Interviewer: What is the starting design, and how does it sit?

Designer: It is a nanobody against an HPt domain-containing protein from Bacteroidota. All structures and binding changes here are computational predictions, not observations.

Interviewer: The target sequence is MTKSFMEEEIMFNTALLEELGDNHSLLIIMNFFLTSTPKDLKELQEFVAQKNYHEIYKKAHKLKGAVAMLKAHKMVEVLLLLESAAEIDQNMTMVESLVGIFNKMYQVLERQMLEAMAVLKSDLEQNAQKN

The nanobody starts as QVQLQESGGGLVQPGGSLRLSCAASGRTSGVLAASWFRQAPGKEREFVAVAIKFFDKTFYADSVQGRFTVSRDDAKNTVYLQMNSLKPEDTAVYYCAIGQSINGGRLERYWGQGTQVTVSA

Computed backbone of the complex, before any changes:
């Protein structure tokens, strides 16, 4: 129940386009995000396995900045909770649950971004042929 | 500018039960978590329980798992801690805390004044 509701609400949207202004810049940012974020997630999992609260907090903070730029507001909320769980609550069951939820949200975001990137690449190719 | 008022503390025998309440007033929008912490004399404040609104989950410290239940009444802006099978080691000042995101940049934690729970053998 709860996971289905959150997955429905973490959808990537076009608000990012409104702030970046052009498709070339958007593609560059999206590609960088998709190539760098899997490493951050792998490191986060390693820090969770080590029960290293300080490194969990730092990685959550870094990821929060990245997903906030993409307007993935529900993912930002999960990372806010994860930061607090690592820093204040210091409860590993809570941390593990939040990391699991975030990983599932990332899989949805990744699919949506890849779909959006394909459209943007097609548009750029058509415009480049006319210009 | 959220204000928290705790109630329900007191003296109870081992094995007894107590229900704490924490009423929130003022700005209550943007609350992501409502939690309980406790602090025994000479010890650091420690996590007890949390209710997370976003995905409707609760989490507990190992020492209270199965004995304590956190719950929320959103209509009253109140969070509860039902404490059962109380032990002398549960003696502490219990604090309610609200995690609130106002501007999206940071989860701010706001704390109540605390209520004393004493479990006397």
């Amino acid at each position: 129940m709860t996971k289905s509701f959150m997955e429905e609400e973490i959808m990537f949207n076009t608000a990012l386009l409104e702030e970046l202004g052009d498709n070339h810049s958007l593609l560059i940012i999206m590609n960088f995000f998709l190539t760098s974020t899997p490493k951050d997630l792998k490191e986060l999992q390693e820090f969770v396995a080590q029960k290293n609260y300080h490194e969990i907090y730092k990685k959550a903070h870094k990821l929060k900045g990245a997903v906030a730029m993409l307007k993935a507001h529900k993912m930002v909320e999960v990372l806010l909770l994860l930061e607090s769980a690592a820093e204040i609550d210091q409860n590993m069951t809570m941390v593990e649950s939040l990391v699991g939820i975030f990983n599932k949200m990332y899989q949805v975001l990744e699919r949506q971004m890849l779909e959006a990137m394909a459209v943007l690449k097609s548009d750029l190719e058509q415009n480049a042929q006319k210009n | 500018q959220v204000q928290l008022q705790e109630s329900g503390g007191g003296l109870v025998q081992p094995g007894g039960s107590l229900r704490l309440s924490c009423a929130a007033s003022g700005r209550t929008s943007g609350v992501l978590a409502a939690s309980w912490f406790r602090q025994a004399p000479g010890k650091e404040r420690e996590f007890v329980a949390v209710a997370i609104k976003f995905f409707d989950k609760t989490f507990y410290a190992d020492s209270v798992q199965g004995r304590f239940t956190v719950s929320r009444d959103d209509a009253k802006n109140t969070v509860y801690l039902q404490m059962n099978s109380l032990k002398p080691e549960d003696t502490a000042v219990y604090y309610c805390a609200i995690g609130q995101s106002i501007n999206g940049g940071r989860l701010e934690r706001y704390w109540g004044q605390g209520t004393q729970v004493t479990v006397s053998a």

Numbering is sequential along each chain. What touches what?

Designer: The site is mostly helical. Binder L32 and L107 cover target L80 and L81, while CDR2 lies across hydrophobic residues including target V78, M94 and I101. Framework F37 and F47 meet the target around I88, D89 and N91.

Interviewer: What happens with F59I and R109Q?

Designer: They are predicted to destabilize the complex greatly, with no reliable pose. Binder F59 originally rests on target T93, M94 and S97, while R109 hydrogen-bonds to target S84 and forms a salt bridge with D89. Losing either the ring or the charge could be responsible.

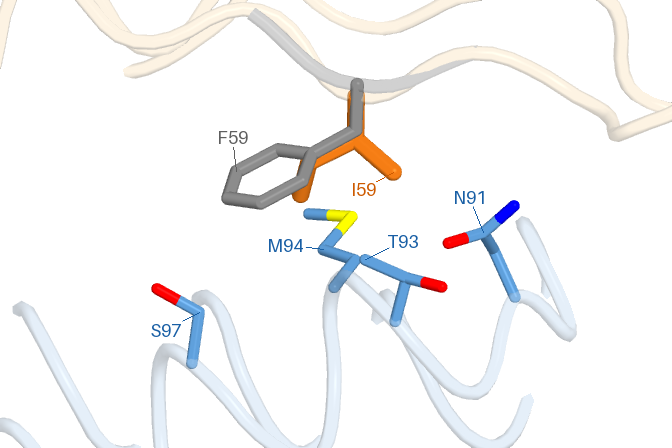
F59I overlaid on the earlier pose near target T93, M94 and S97, with the old side chain gray, the new orange and target residues blue. These views use one predicted model apiece and draw its polar contacts as dashes; only those that persist from model to model count as bonds in the text.

Interviewer: And L32H with G105Q?

Designer: This is computed to be highly unfavorable, and the pose is again uncertain. Binder L32 normally contacts target E77, L80 and L81, where polar histidine may fit poorly. Binder G105 only grazes the target, but its substitution could also matter.

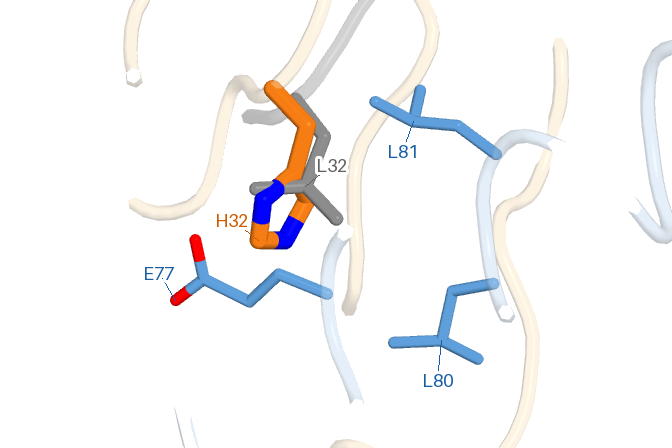
L32H beside target E77, L80 and L81.

Interviewer: What about F55Y and G105T?

Designer: The pair is predicted to stabilize the complex greatly and becomes the working design. Binder Y55 keeps target I101 and trades L98 for M6, while T105 stays peripheral. Binder K53 also gains a salt bridge with target E77. Tyrosine's hydroxyl may suit the hydrophobic patch's edge, but neither substitution is isolated.

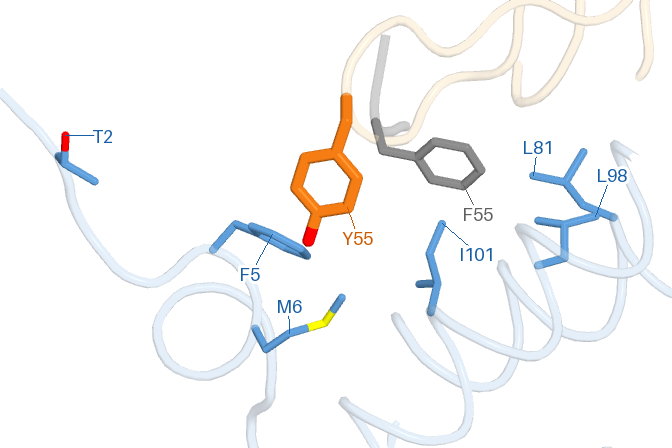
F55Y with target M6, L98 and I101.

Interviewer: On that background, L32F and R109L?

Designer: They are computed to be strongly unfavorable, and the model cannot place the binder confidently. Phenylalanine may crowd target L80 and L81, and leucine cannot reproduce arginine's polar bonds to target S84 and D89.

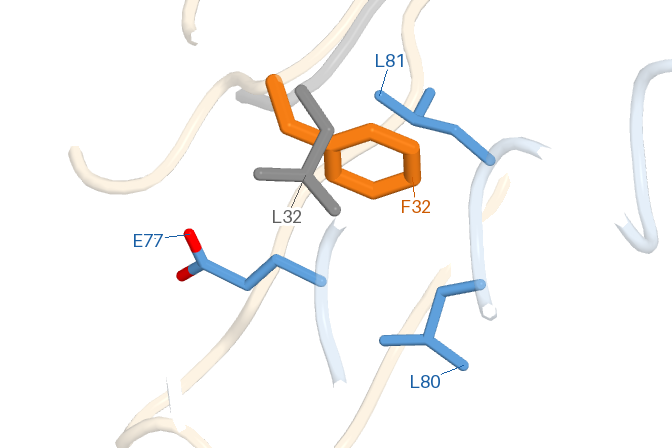
L32F overlaid on the earlier pose at target E77, L80 and L81.

Interviewer: How do I52L and R109N fare?

Designer: They are predicted to destabilize the complex. Binder L52 retains target L81 and adds L98, but the short, neutral N109 loses the bonds to target S84 and D89. That loss seems the likelier cost.

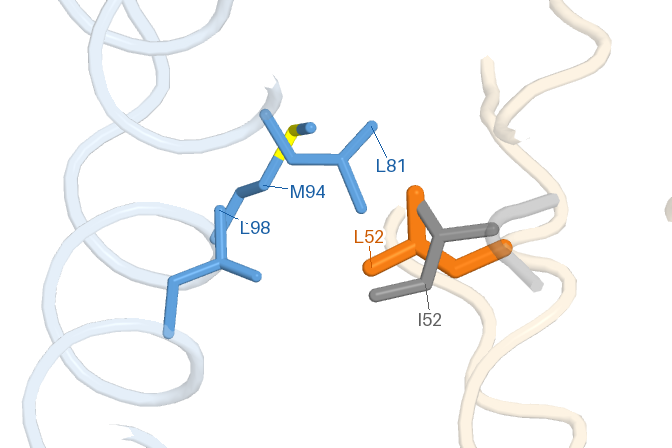
I52L among target L81, M94 and L98.

Interviewer: What about G30N with F54M?

Designer: This variant is computed to be favorable and becomes the working design. Binder N30 makes no lasting contact. Of phenylalanine's target partners, E77, V78, L81 and M105, methionine keeps only V78, and binder K53 loses its salt bridge. The contacts don't explain the gain.

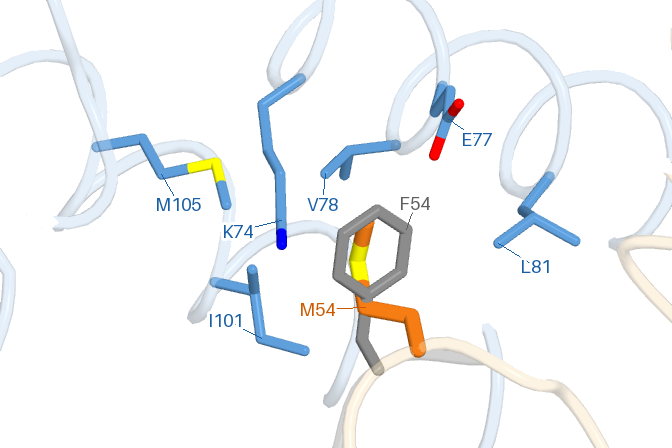
F54M near target E77, V78, L81 and M105.

Interviewer: And Y55H with R106L?

Designer: That pair is predicted to destabilize the complex. In the working design, binder Y55 hydrogen-bonds to target E9. The shorter histidine keeps target I101 but loses that bond, a plausible cost. Binder position 106 only brushes target L80 either way.

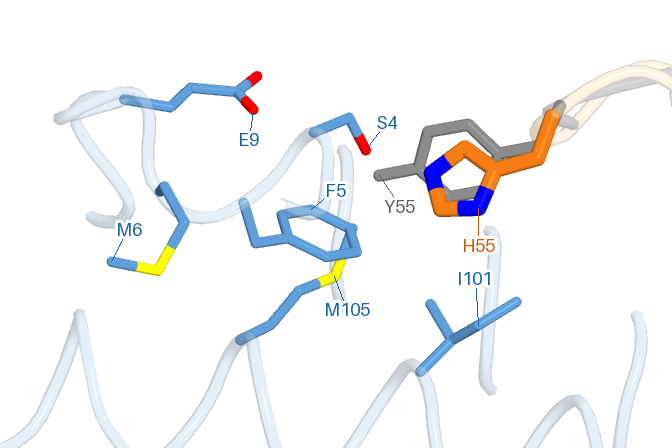
Y55H with target E9 and I101.

Interviewer: What do S35N and I52Q do?

Designer: Together they are computed to be unfavorable. Binder N35 gains a hydrogen bond to target D89, but F37 loses contact there. Binder position 52 moves from target L81 to M94, and its polar amide probably suits those hydrophobic neighbors poorly.

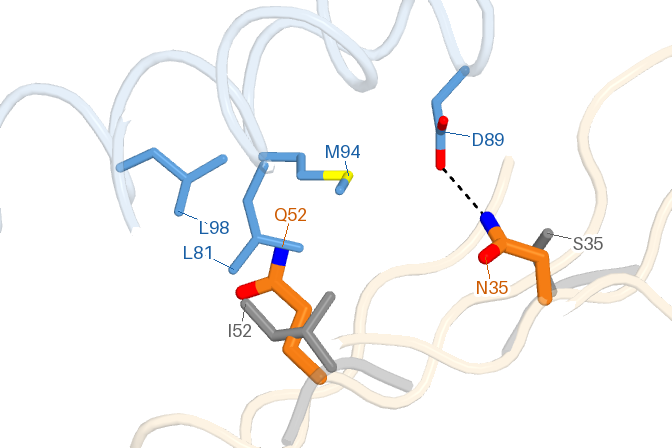
I52Q and S35N near target L81, D89 and M94.

Interviewer: What about restoring both phenylalanines, M54F and Y55F?

Designer: That is predicted to destabilize the complex severely. Binder F54 adds target F5, K74 and M105 to its V78 contact, but F55 lacks the hydroxyl that bonds to target E9. Extra packing apparently fails to compensate, or the larger residue at 54 is itself a burden.

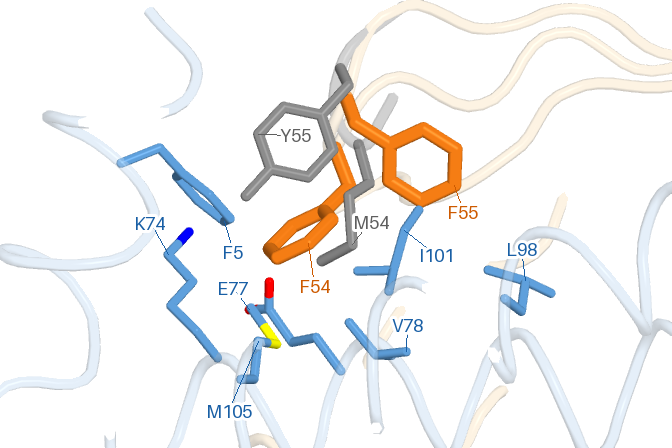
M54F and Y55F near target F5, V78, I101 and M105.

Interviewer: And F59L with T105Y?

Designer: The result is computed to be very unfavorable. Binder L59 loses target T93, and Y105 exchanges a backbone hydrogen bond to target K64 for contact with A68. Binder F37 and F47 lose contacts too, suggesting a disturbance beyond the substituted positions.

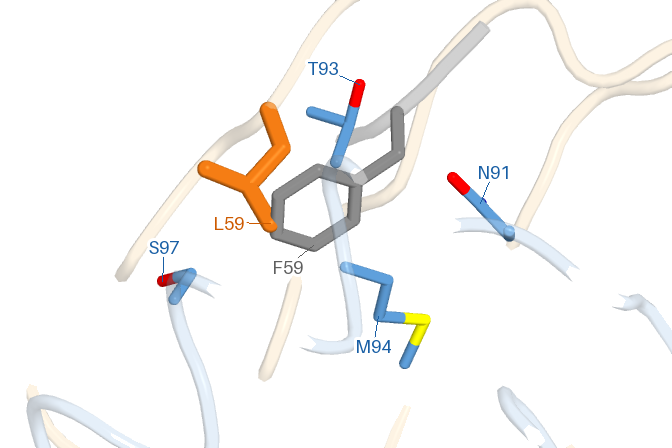
F59L against target T93, M94 and S97.

Interviewer: How about M54L and R106T?

Designer: They are predicted to stabilize the complex, making this the working design. Binder L54 reaches target L81 and I101 as well as V78, so branched leucine may fill that hollow better. Binder T106 remains marginal. Elsewhere, binder N30 gains a hydrogen bond to target E77, while R109 loses its salt bridge.

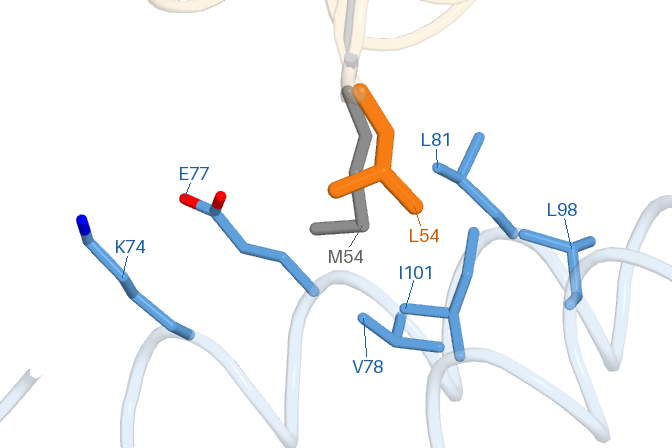
M54L among target V78, L81 and I101.

Interviewer: What happens with I52N and L54R?

Designer: They are computed to be sharply unfavorable, and the pose shifts. Binder N52 still touches target L81. Binder R54 gives up leucine's hydrophobic contacts for a salt bridge with target E77, but sits near positively charged K74. Repulsion and lost packing probably outweigh the bridge.

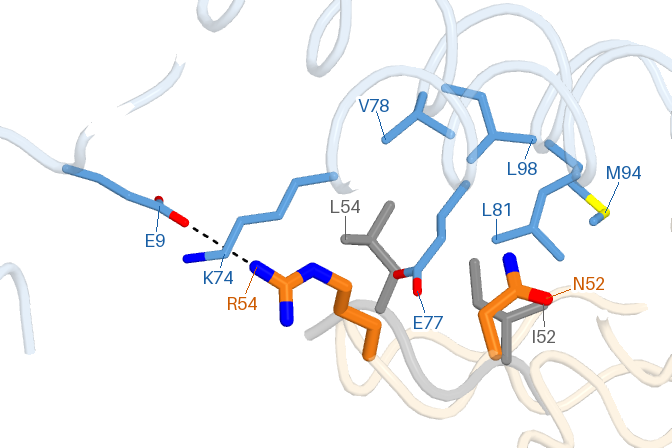
L54R and I52N near target K74, E77, V78 and L81.

Interviewer: And I52L with T105S?

Designer: The complex is predicted to be essentially unchanged, so the working design stays. Binder L52 keeps target L81 and adds M94, while S105, like threonine, only skims target K64 and L80. Leucine seems tolerated, which supports suspecting R109N in the earlier pairing.

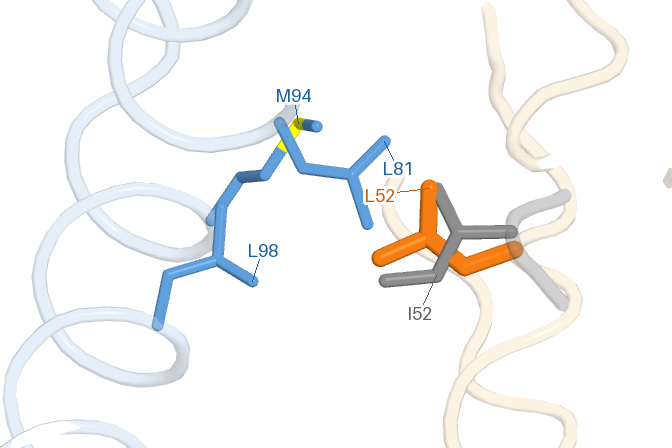
I52L with target L81, M94 and L98.

Interviewer: What about L32R and F59L?

Designer: This variant is predicted to destabilize the complex. Binder R32 forms a salt bridge with target E77 but abandons L80 and L81, and L59 again loses target T93. Both substitutions sacrifice packing, which the charge pair apparently cannot repay.

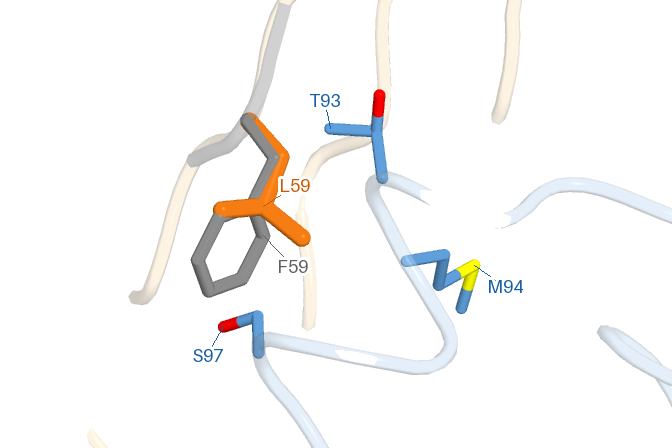
F59L near target T93, M94 and S97, with the old binder overlaid on the new pose.

Interviewer: And S35R with T106W?

Designer: They are computed to be markedly unfavorable. Binder R35 gains a hydrogen bond to target S84 and a salt bridge with D89, while W106 hardly engages. However, binder N30 loses target E77 and L54 loses target L81. The added bulk may unsettle the fit.

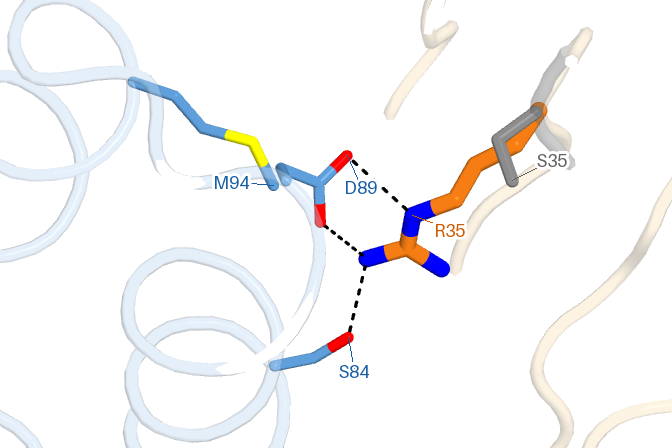
S35R beside target S84 and D89.

Interviewer: Which design comes out best?

Designer: The one carrying G30N, F54L, F55Y, G105T and R106T. These are predicted to stabilize the complex greatly relative to the start, with a confidently modelled interface. Its sequence is QVQLQESGGGLVQPGGSLRLSCAASGRTSNVLAASWFRQAPGKEREFVAVAIKLYDKTFYADSVQGRFTVSRDDAKNTVYLQMNSLKPEDTAVYYCAIGQSINGTTLERYWGQGTQVTVSA

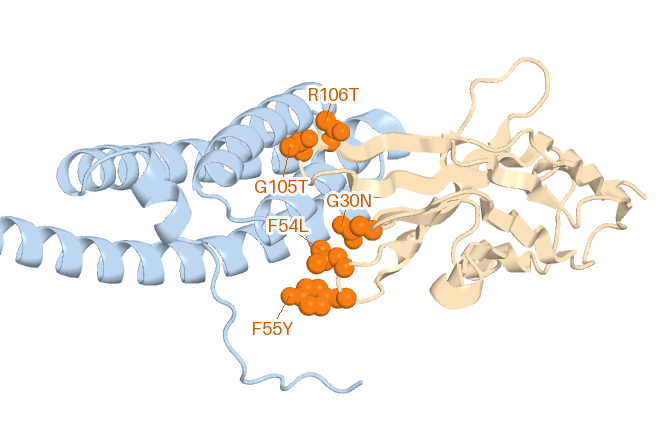
The final complex, with the target pale blue, the binder pale orange and side chains differing from the start as orange spheres.

Interviewer: What does this target want from a binder?

Designer: The predictions favor well-fitted hydrophobic packing with polar edges. On the binder, that means leucine at 32 against target L80 and L81, isoleucine or leucine at 52, and leucine at 54 against target V78, L81 and I101. They favor tyrosine at 55 beside target I101, phenylalanine at 59 over target T93, M94 and S97, and arginine at 109 reaching target S84. Binder F37, F47 and L107 provide support, though they are never varied.

Substitutions come in pairs, so these preferences are inferences. The predictions discourage polar or charged residues at binder positions 32, 52 and 54, bulky ones at 35 and 105, and above all trading hydrophobic packing for a salt bridge.